Q: The target is Dps, a bacterial DNA-protecting protein: MKLRKTRHPLDKQSREKSVALLNDFLVLAIDLRLQVKQAHWNVRGPNFISLHELFDRLAGELEETIDELAERVTALGGRALGTANRIASKTDLDDLPKKATGGAELVALIADRYASVAECAGLAIERAQKVDDEVTADLFIKTAHGLDRALWFLEATLEVAPEPCGCEESCSVPSPESDGVAADMKSGA

The starting design is a 66-residue minibinder: SDEDVPPPNVFFRLLLERLSASPNPEMRALGRRARRDLRAAGGDEQASSAVFRRALLAYRRRKAAE

A model of the two together, with the target as the first chain:
Amino acid sequence: MKLRKTRHPLDKQSREKSVALLNDFLVLAIDLRLQVKQAHWNVRGPNFISLHELFDRLAGELEETIDELAERVTALGGRALGTANRIASKTDLDDLPKKATGGAELVALIADRYASVAECAGLAIERAQKVDDEVTADLFIKTAHGLDRALWFLEATLEVAPEPCGCEESCSVPSPESDGVAADMKSGA
Amino acid sequence: SDEDVPPPNVFFRLLLERLSASPNPEMRALGRRARRDLRAAGGDEQASSAVFRRALLAYRRRKAAE
């Protein structure tokens, strides 16, 4: 991509490499956000309201991340590339199955995608550091932190089997204990 | 490198570099398989993306098992 002239302190070669890295990551982040929103729309089952709200919050966090990374592209003199046609042609994420609506199924599918994108964020941190773009590396570290936290929430939600004491199948039925506290999870990103 | 068909994106290139540099012979073998499959994809963008997805998932799974 031909870069605009700029007073930015990074040399042109470093800016070109960072722009390519950021635009390739944007493909994954935008697709992930769309898949999380689809999960938010379609989820059904016993944990509906908590999953509906979790997916919506995760999509919002991804929107912020996408905007920050896209604006870094333009700050480096590039053009941010995030149209639907580009995402569809370049994404490396498997599409969500069209019939997936079960809460545990959707959480597992989204967690797998988060883990793949988080792996790419780790690769991006290393690459940005190698091209001496520490500010882009910092943005990817912040991104990786958010992806790791989201993955933790998704995986904790999947933990439905009781911790086995070596127990028999009778322990597999969760107690109908009130699962009580709907903690307000409004924490700022 | 003359062994590289151009990867479709930066992350595929970075993953292949990491696999080749791994001290784990299973990771290096995964990298050789992924490079072979990339050559077989012949520059087709969709086929190359499928190779990347498989390699990335295999890499993640091997890390989780270790």
């Amino acid at each position: 991509m031909k870069l605009r002239k700029t007073r930015h302190p990074l040399d042109k070669q470093s800016r070109e490499k960072s722009v390519a890295l950021l635009n390739d990551f944007l493909v994954l982040a935008i697709d992930l956000r769309l898949q999380v929103k689809q999960a938010h729309w379609n989820v059904r089952g016993p944990n509906f309201i908590s999953l509906h709200e979790l997916f919506d919050r995760l999509a919002g966090e991804l929107e912020e991340t996408i905007d920050e990374l896209a604006e870094r592209v333009t700050a480096l003199g590039g053009r941010a590339l995030g149209t639907a046609n580009r995402i569809a042609s370049k994404t490396d994420l498997d599409d969500l199955p069209k019939k997936a609506t079960g809460g545990a199924e959707l959480v597992a599918l989204i967690a797998d995608r988060y883990a793949s994108v988080a792996e790419c964020a780790g690769l991006a941190i290393e690459r940005a550091q190698k091209v001496d773009d520490e500010v882009t590396a910092d943005l990817f570290i912040k991104t990786a932190h958010g992806l790791d936290r989201a993955l933790w929430f998704l995986e904790a939600t999947l933990e439905v089997a009781p911790e086995p004491c070596g127990c028999e199948e009778s322990c597999s039925v969760p107690s109908p204990e009130s699962d009580g506290v709907a903690a307000d999870m409004k924490s700022g990103a | 490198s003359d062994e590289d068909v151009p990867p479709p994106n930066v992350f595929f290139r970075l993953l292949l570099e990491r696999l080749s540099a791994s001290p784990n012979p299973e990771m290096r073998a995964l990298g050789r398989r992924a490079r072979r499959d990339l050559r077989a994809a012949g520059g087709d963008e969709q086929a190359s993306s499928a190779v990347f997805r498989r390699a990335l998932l295999a890499y993640r799974r091997r890390k989780a098992a270790e």

How does it sit?

A: Its first helix lays Phe11 on a largely hydrophobic target patch and Leu14 on target Leu123. Its third helix runs from the target's Asp92 loop to the helix bearing Glu119. Structures and outcomes here are all computed, with no experimental confirmation.

Q: Binder Leu15 grazes target Leu123, while Arg18 packs on it and salt-bridges Glu119 and Glu126. How does Leu15Ala with Arg18Lys rank against the starting design?

A: The starting design is predicted to bind far more strongly. The mutant has no reliable placement, and neither substitution can be blamed separately.

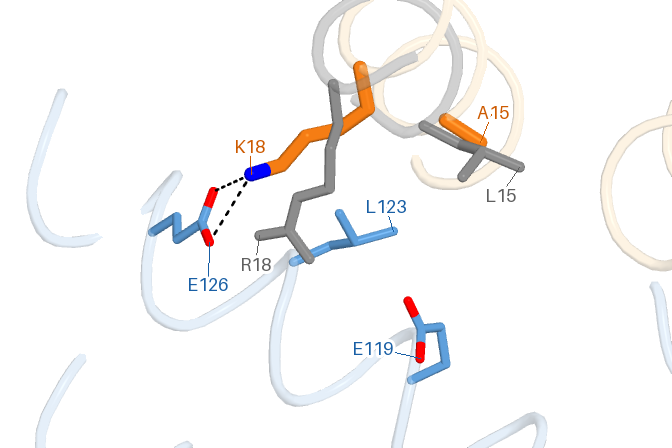
Arg18Lys and Leu15Ala near target Glu119, Leu123 and Glu126, with old side chains gray, new ones orange and target residues blue. Throughout, dashed lines are the polar contacts of just the one model drawn; only those that persist from model to model count as bonds in the text.

Q: Ser49 hydrogen-bonds to target Asp92 and the Thr91 backbone. Is weaker binding predicted for Ser49Tyr?

A: No, comparable binding is expected. The binder sits differently, with tyrosine just brushing Asp92, so serine's bonds seem dispensable.

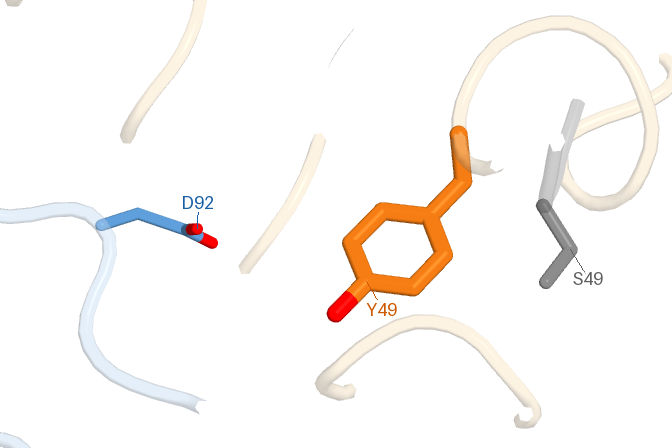
Ser49Tyr by target Asp92, with the old binder overlaid on the new pose.

Q: Phe11 contacts target Leu21, Asp24, Phe25, Leu28, Cys120 and Ala124. Arg53 lies along target Asp92 and Leu93, salt-bridging Asp94. What does Phe11Trp with Arg53His do?

A: Predicted binding holds steady, though the pose shifts. Tryptophan covers the same patch, which apparently accepts a larger ring, and histidine hydrogen-bonds to the Asp92 backbone.

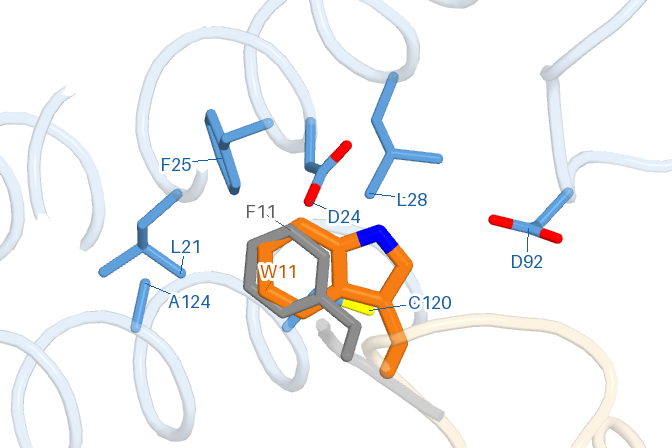
Phe11Trp among target Leu21, Phe25, Leu28 and Cys120.

Q: Arg60 salt-bridges target Asp112, rests on Ala115 and hydrogen-bonds to Ser116. Is the interaction likely to be reinforced by Arg60Lys?

A: No, it is predicted to be undermined. Lysine keeps the Ser116 bond but trades the salt bridge for a hydrogen bond to Asp112's backbone, perhaps because it reaches less far.

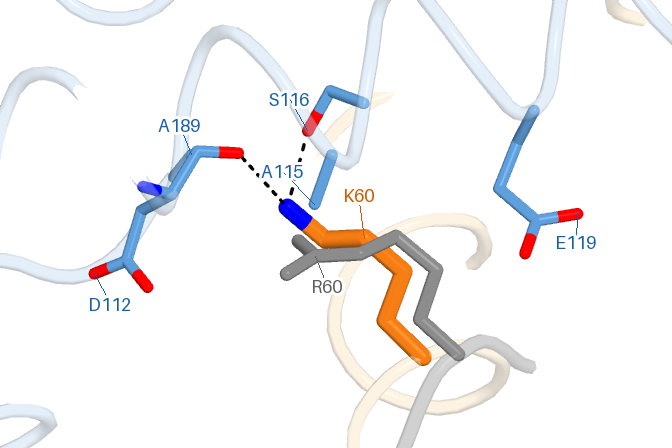
Arg60Lys near target Asp112, Ser116 and Glu119.

Q: Asn9 hydrogen-bonds to target Asp92, and Phe11 occupies the hydrophobic patch. Where does Asn9Asp with Phe11His rank?

A: Far below the running best in predicted binding, with no dependable pose. An acid beside Asp92 and a polar ring in the patch could each contribute.

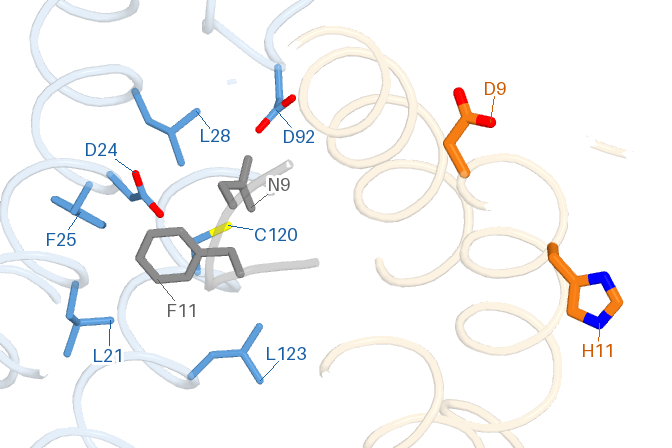
Phe11His and Asn9Asp, overlaid on the earlier pose, near target Phe25 and Asp92.

Q: Arg13 lies near the like-charged target Arg127, and Phe52 rests against target Asp92. Is Arg13Trp with Phe52Met predicted to bind less well?

A: Yes, weaker binding is predicted. Tryptophan finds no lasting partner, methionine still meets Asp92, and binder Ser49 loses its hydrogen bonds. Any relief of repulsion seems outweighed.

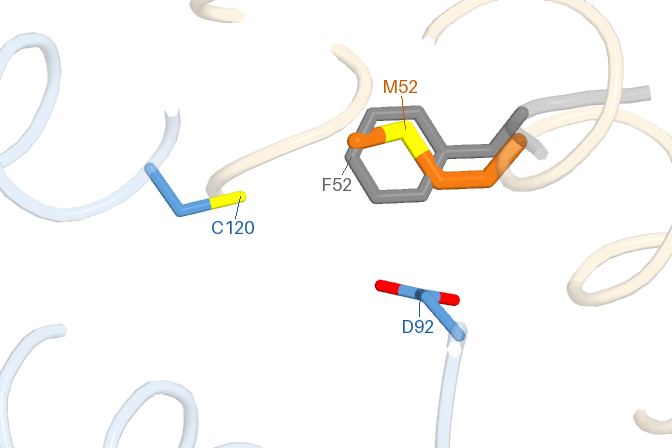
Phe52Met beside target Asp92 and Cys120.

Q: What does Arg53Ile do, replacing the salt bridge partner of target Asp94?

A: It greatly weakens predicted binding, leaving the pose uncertain. Since histidine passed alongside Phe11Trp, the trouble may be a branched, nonpolar side chain against an acidic loop.

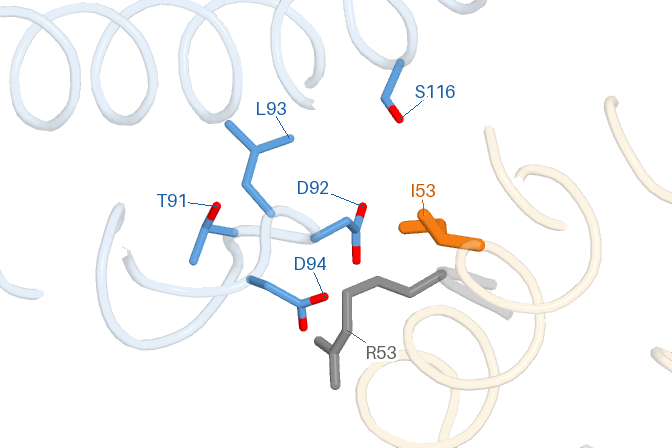
Arg53Ile, overlaid on the earlier pose, by target Asp92, Leu93 and Asp94.

Q: Binder Ala21, in the first helix, has no consistent target contact. Is Ala21Arg likely to reinforce the interaction?

A: Yes, the prediction improves, and this mutant becomes the running best. Arginine sits near target Lys130, a like charge, which does not explain the gain.

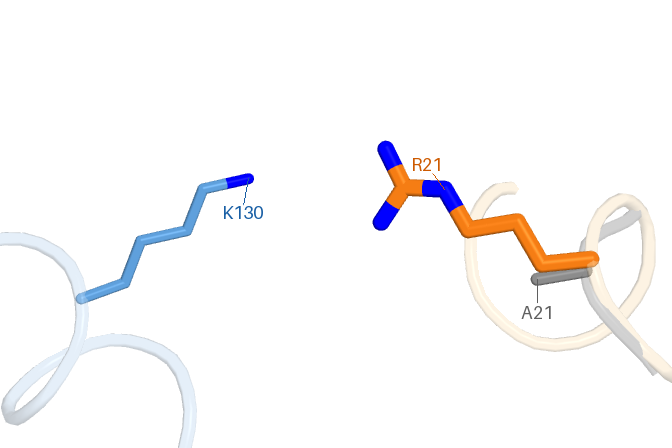
Ala21Arg near target Lys130.

Q: Arg18 pairs with target Glu119 and Glu126. Which is predicted to bind more strongly, Arg18Trp or the running best?

A: The running best, by a wide predicted margin. The mutant cannot be placed with confidence; a bulky neutral ring probably suits these acids poorly.

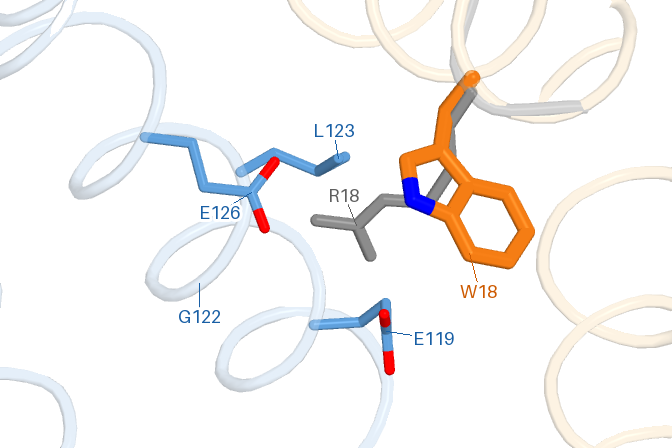
Arg18Trp, overlaid on the earlier pose, near target Glu119, Leu123 and Glu126.

Q: Asn9 bonds to target Asp92, while Val10 touches target Leu21 and Asp24, with a backbone hydrogen bond to the latter. Would Asn9Ser with Val10Ile be expected to bind less well?

A: No, better binding is predicted, and both are carried forward. Serine keeps the Asp92 bond, and isoleucine may fill the space by Leu21 better, though the backbone bond and binder Arg53's salt bridge disappear. The credit cannot be divided.

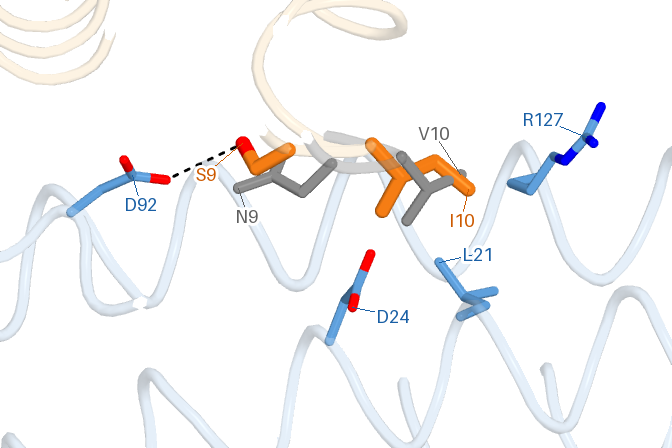
Val10Ile and Asn9Ser near target Leu21, Asp24 and Asp92.

Q: Arg18 now rests on target Leu123 and salt-bridges Glu126. What does Arg18Leu do?

A: It weakens predicted binding. Leucine retains Leu123 but cannot pair with Glu126, suggesting that hydrophobic contact alone falls short.

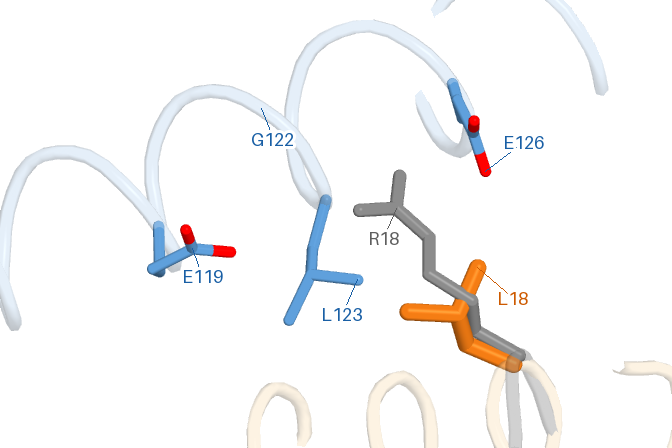
Arg18Leu beside target Leu123 and Glu126.

Q: Ser9 bonds to target Asp92, and Phe11 spans the patch. Is Ser9Asn with Phe11Leu likely to reinforce the interaction?

A: No, it is predicted to suffer. Asparagine keeps the bond, but leucine reaches only target Phe25 and Cys120, plausibly underfilling the patch. Binder Arg21 also loses a salt bridge it had with target Glu126.

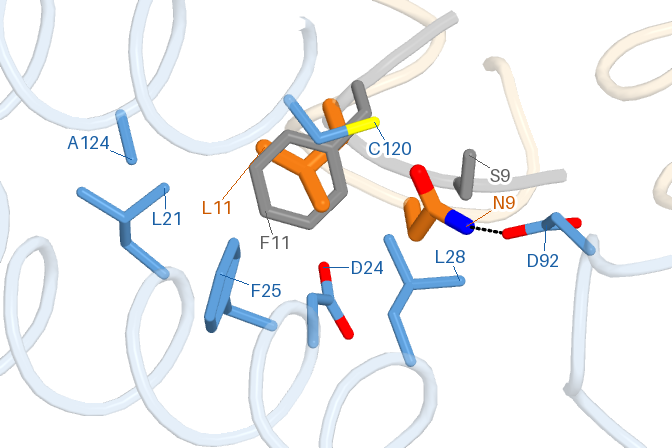
Phe11Leu and Ser9Asn near target Phe25, Cys120 and Asp92.

Q: Leu56 sits against target Ser116 and Glu119, and Lys63 salt-bridges that glutamate. How does Leu56Thr with Lys63Asn rank?

A: The running best is predicted to be far stronger. Threonine loses Ser116 and asparagine has no stable contact, so reduced packing and lost charge may both matter.

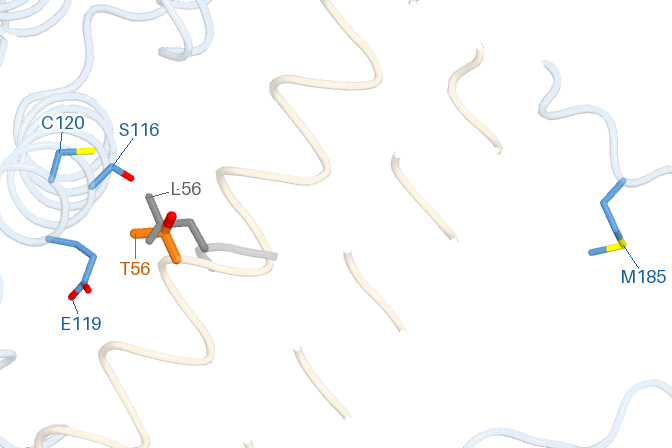
Leu56Thr near target Ser116 and Glu119.

Q: Is weaker binding expected from Leu56Val alone, at that same spot?

A: Yes, much weaker binding is predicted. Valine also loses target Ser116, and binder Arg60 loses its bonds to target Asp112 and Ser116. Short, beta-branched residues probably lack leucine's reach, and they favor helices less.

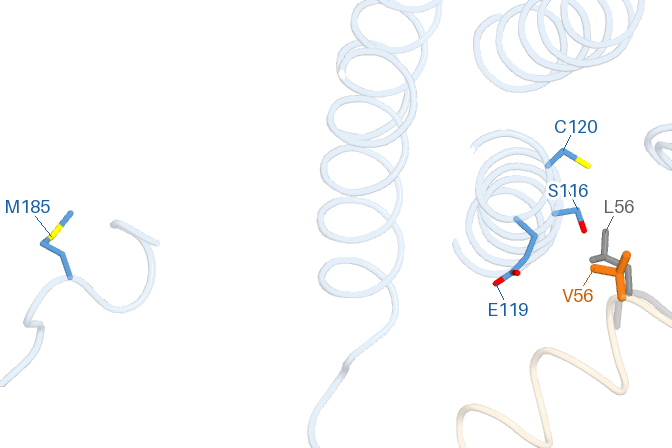
Leu56Val near target Ser116 and Glu119.

Q: Phe11 covers the patch, while Arg60 bonds to target Asp112 and Ser116. What does Phe11His with Arg60Ala do?

A: Predicted binding drops sharply, with no trustworthy pose. Both His11 mutants fare this way, which casts suspicion on the polar ring, but each carries another substitution.

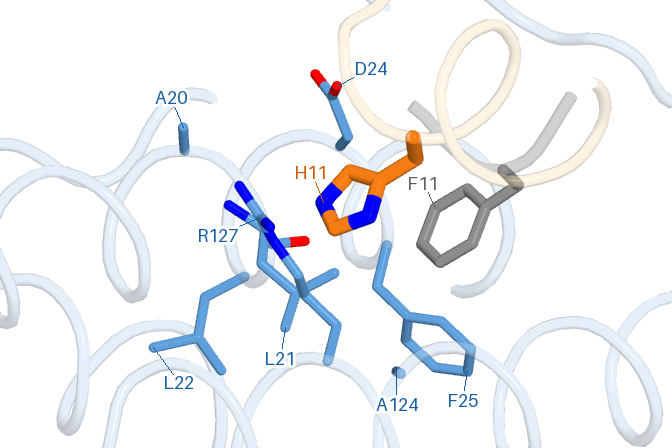
Phe11His, overlaid on the earlier pose, near target Leu21, Phe25 and Ala124.

Q: Arg53 now lies against target Asp92 and Asp94. Is Arg53Lys likely to reinforce the interaction?

A: No, the prediction is left about as is, and arginine stays. Lysine touches Asp92 and salt-bridges Asp94, consistent with this loop accepting various polar partners.

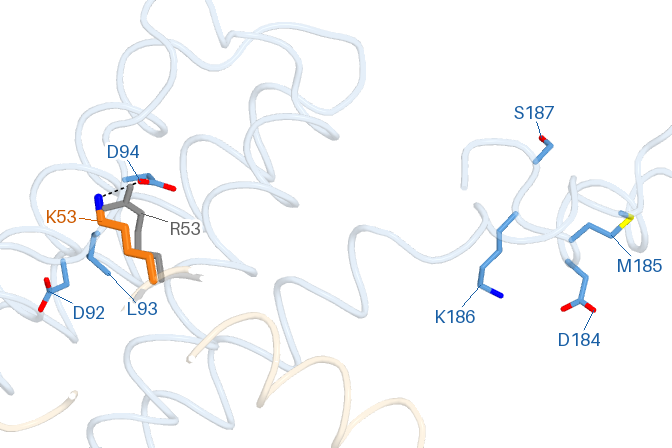
Arg53Lys by target Asp92, Leu93 and Asp94.

Q: Neither Leu57, in the third helix, nor the terminal Glu66 keeps contact with the target. How does Leu57Ala with Glu66Gln rank?

A: The mutant appears stronger in prediction and becomes the running best. Neither new residue engages the target, so the contacts leave this unexplained.

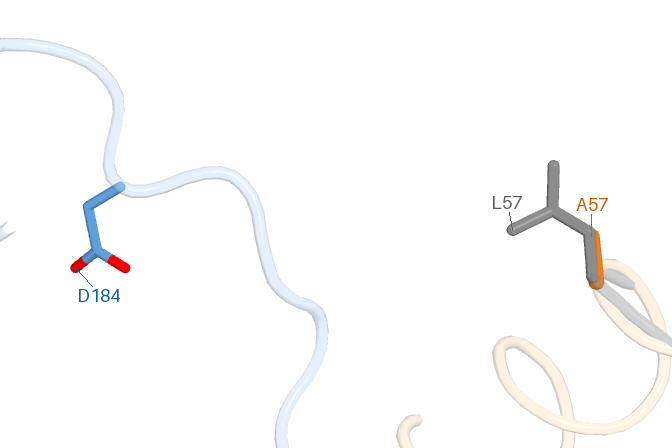
Leu57Ala with target Asp184.

Q: Phe11 now contacts target Leu21, Asp24, Phe25, Leu28 and Cys120. Is Phe11Leu alone predicted to bind less well?

A: Yes, far weaker binding is expected. Leucine loses Leu21 and Asp24, and binder Arg53 loses a hydrogen bond to the target's Asp92 backbone. The patch seems to need a broad ring as well as hydrophobicity.

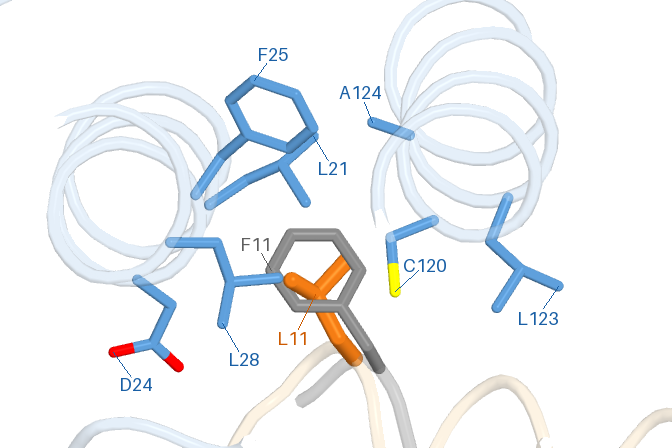
Phe11Leu among target Leu21, Phe25, Leu28 and Cys120.

Q: Which design is best overall?

A: The one carrying Asn9Ser, Val10Ile, Ala21Arg, Leu57Ala and Glu66Gln, confidently modelled and predicted to bind far better than the start: SDEDVPPPSIFFRLLLERLSRSPNPEMRALGRRARRDLRAAGGDEQASSAVFRRALAAYRRRKAAQ

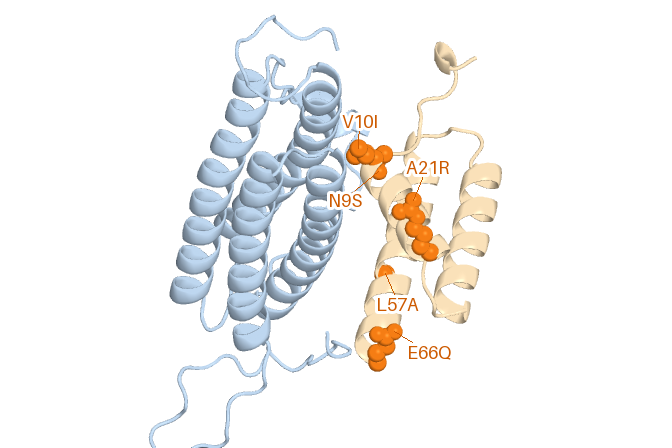
The final complex, target pale blue and binder pale orange, with side chains changed from the start as orange spheres.

Q: What does this target want from a binder?

A: The predictions favor a large aromatic at binder position 11, against target Leu21, Phe25, Leu28 and Cys120: phenylalanine, or possibly tryptophan. They favor leucine at 56 against target Ser116 and Glu119, arginine at 18 facing Glu126, and arginine over lysine at 60. Along the target's acidic Asp92 loop, position 53 suits arginine or lysine, while 49 tolerates serine or tyrosine.

Ser9 with Ile10, Ala57 with Gln66, and Arg21 are also favored, for less clear reasons. The predictions disfavor leucine, and probably histidine, at 11, hydrophobic replacements at 18 or 53, and short branched side chains at 56.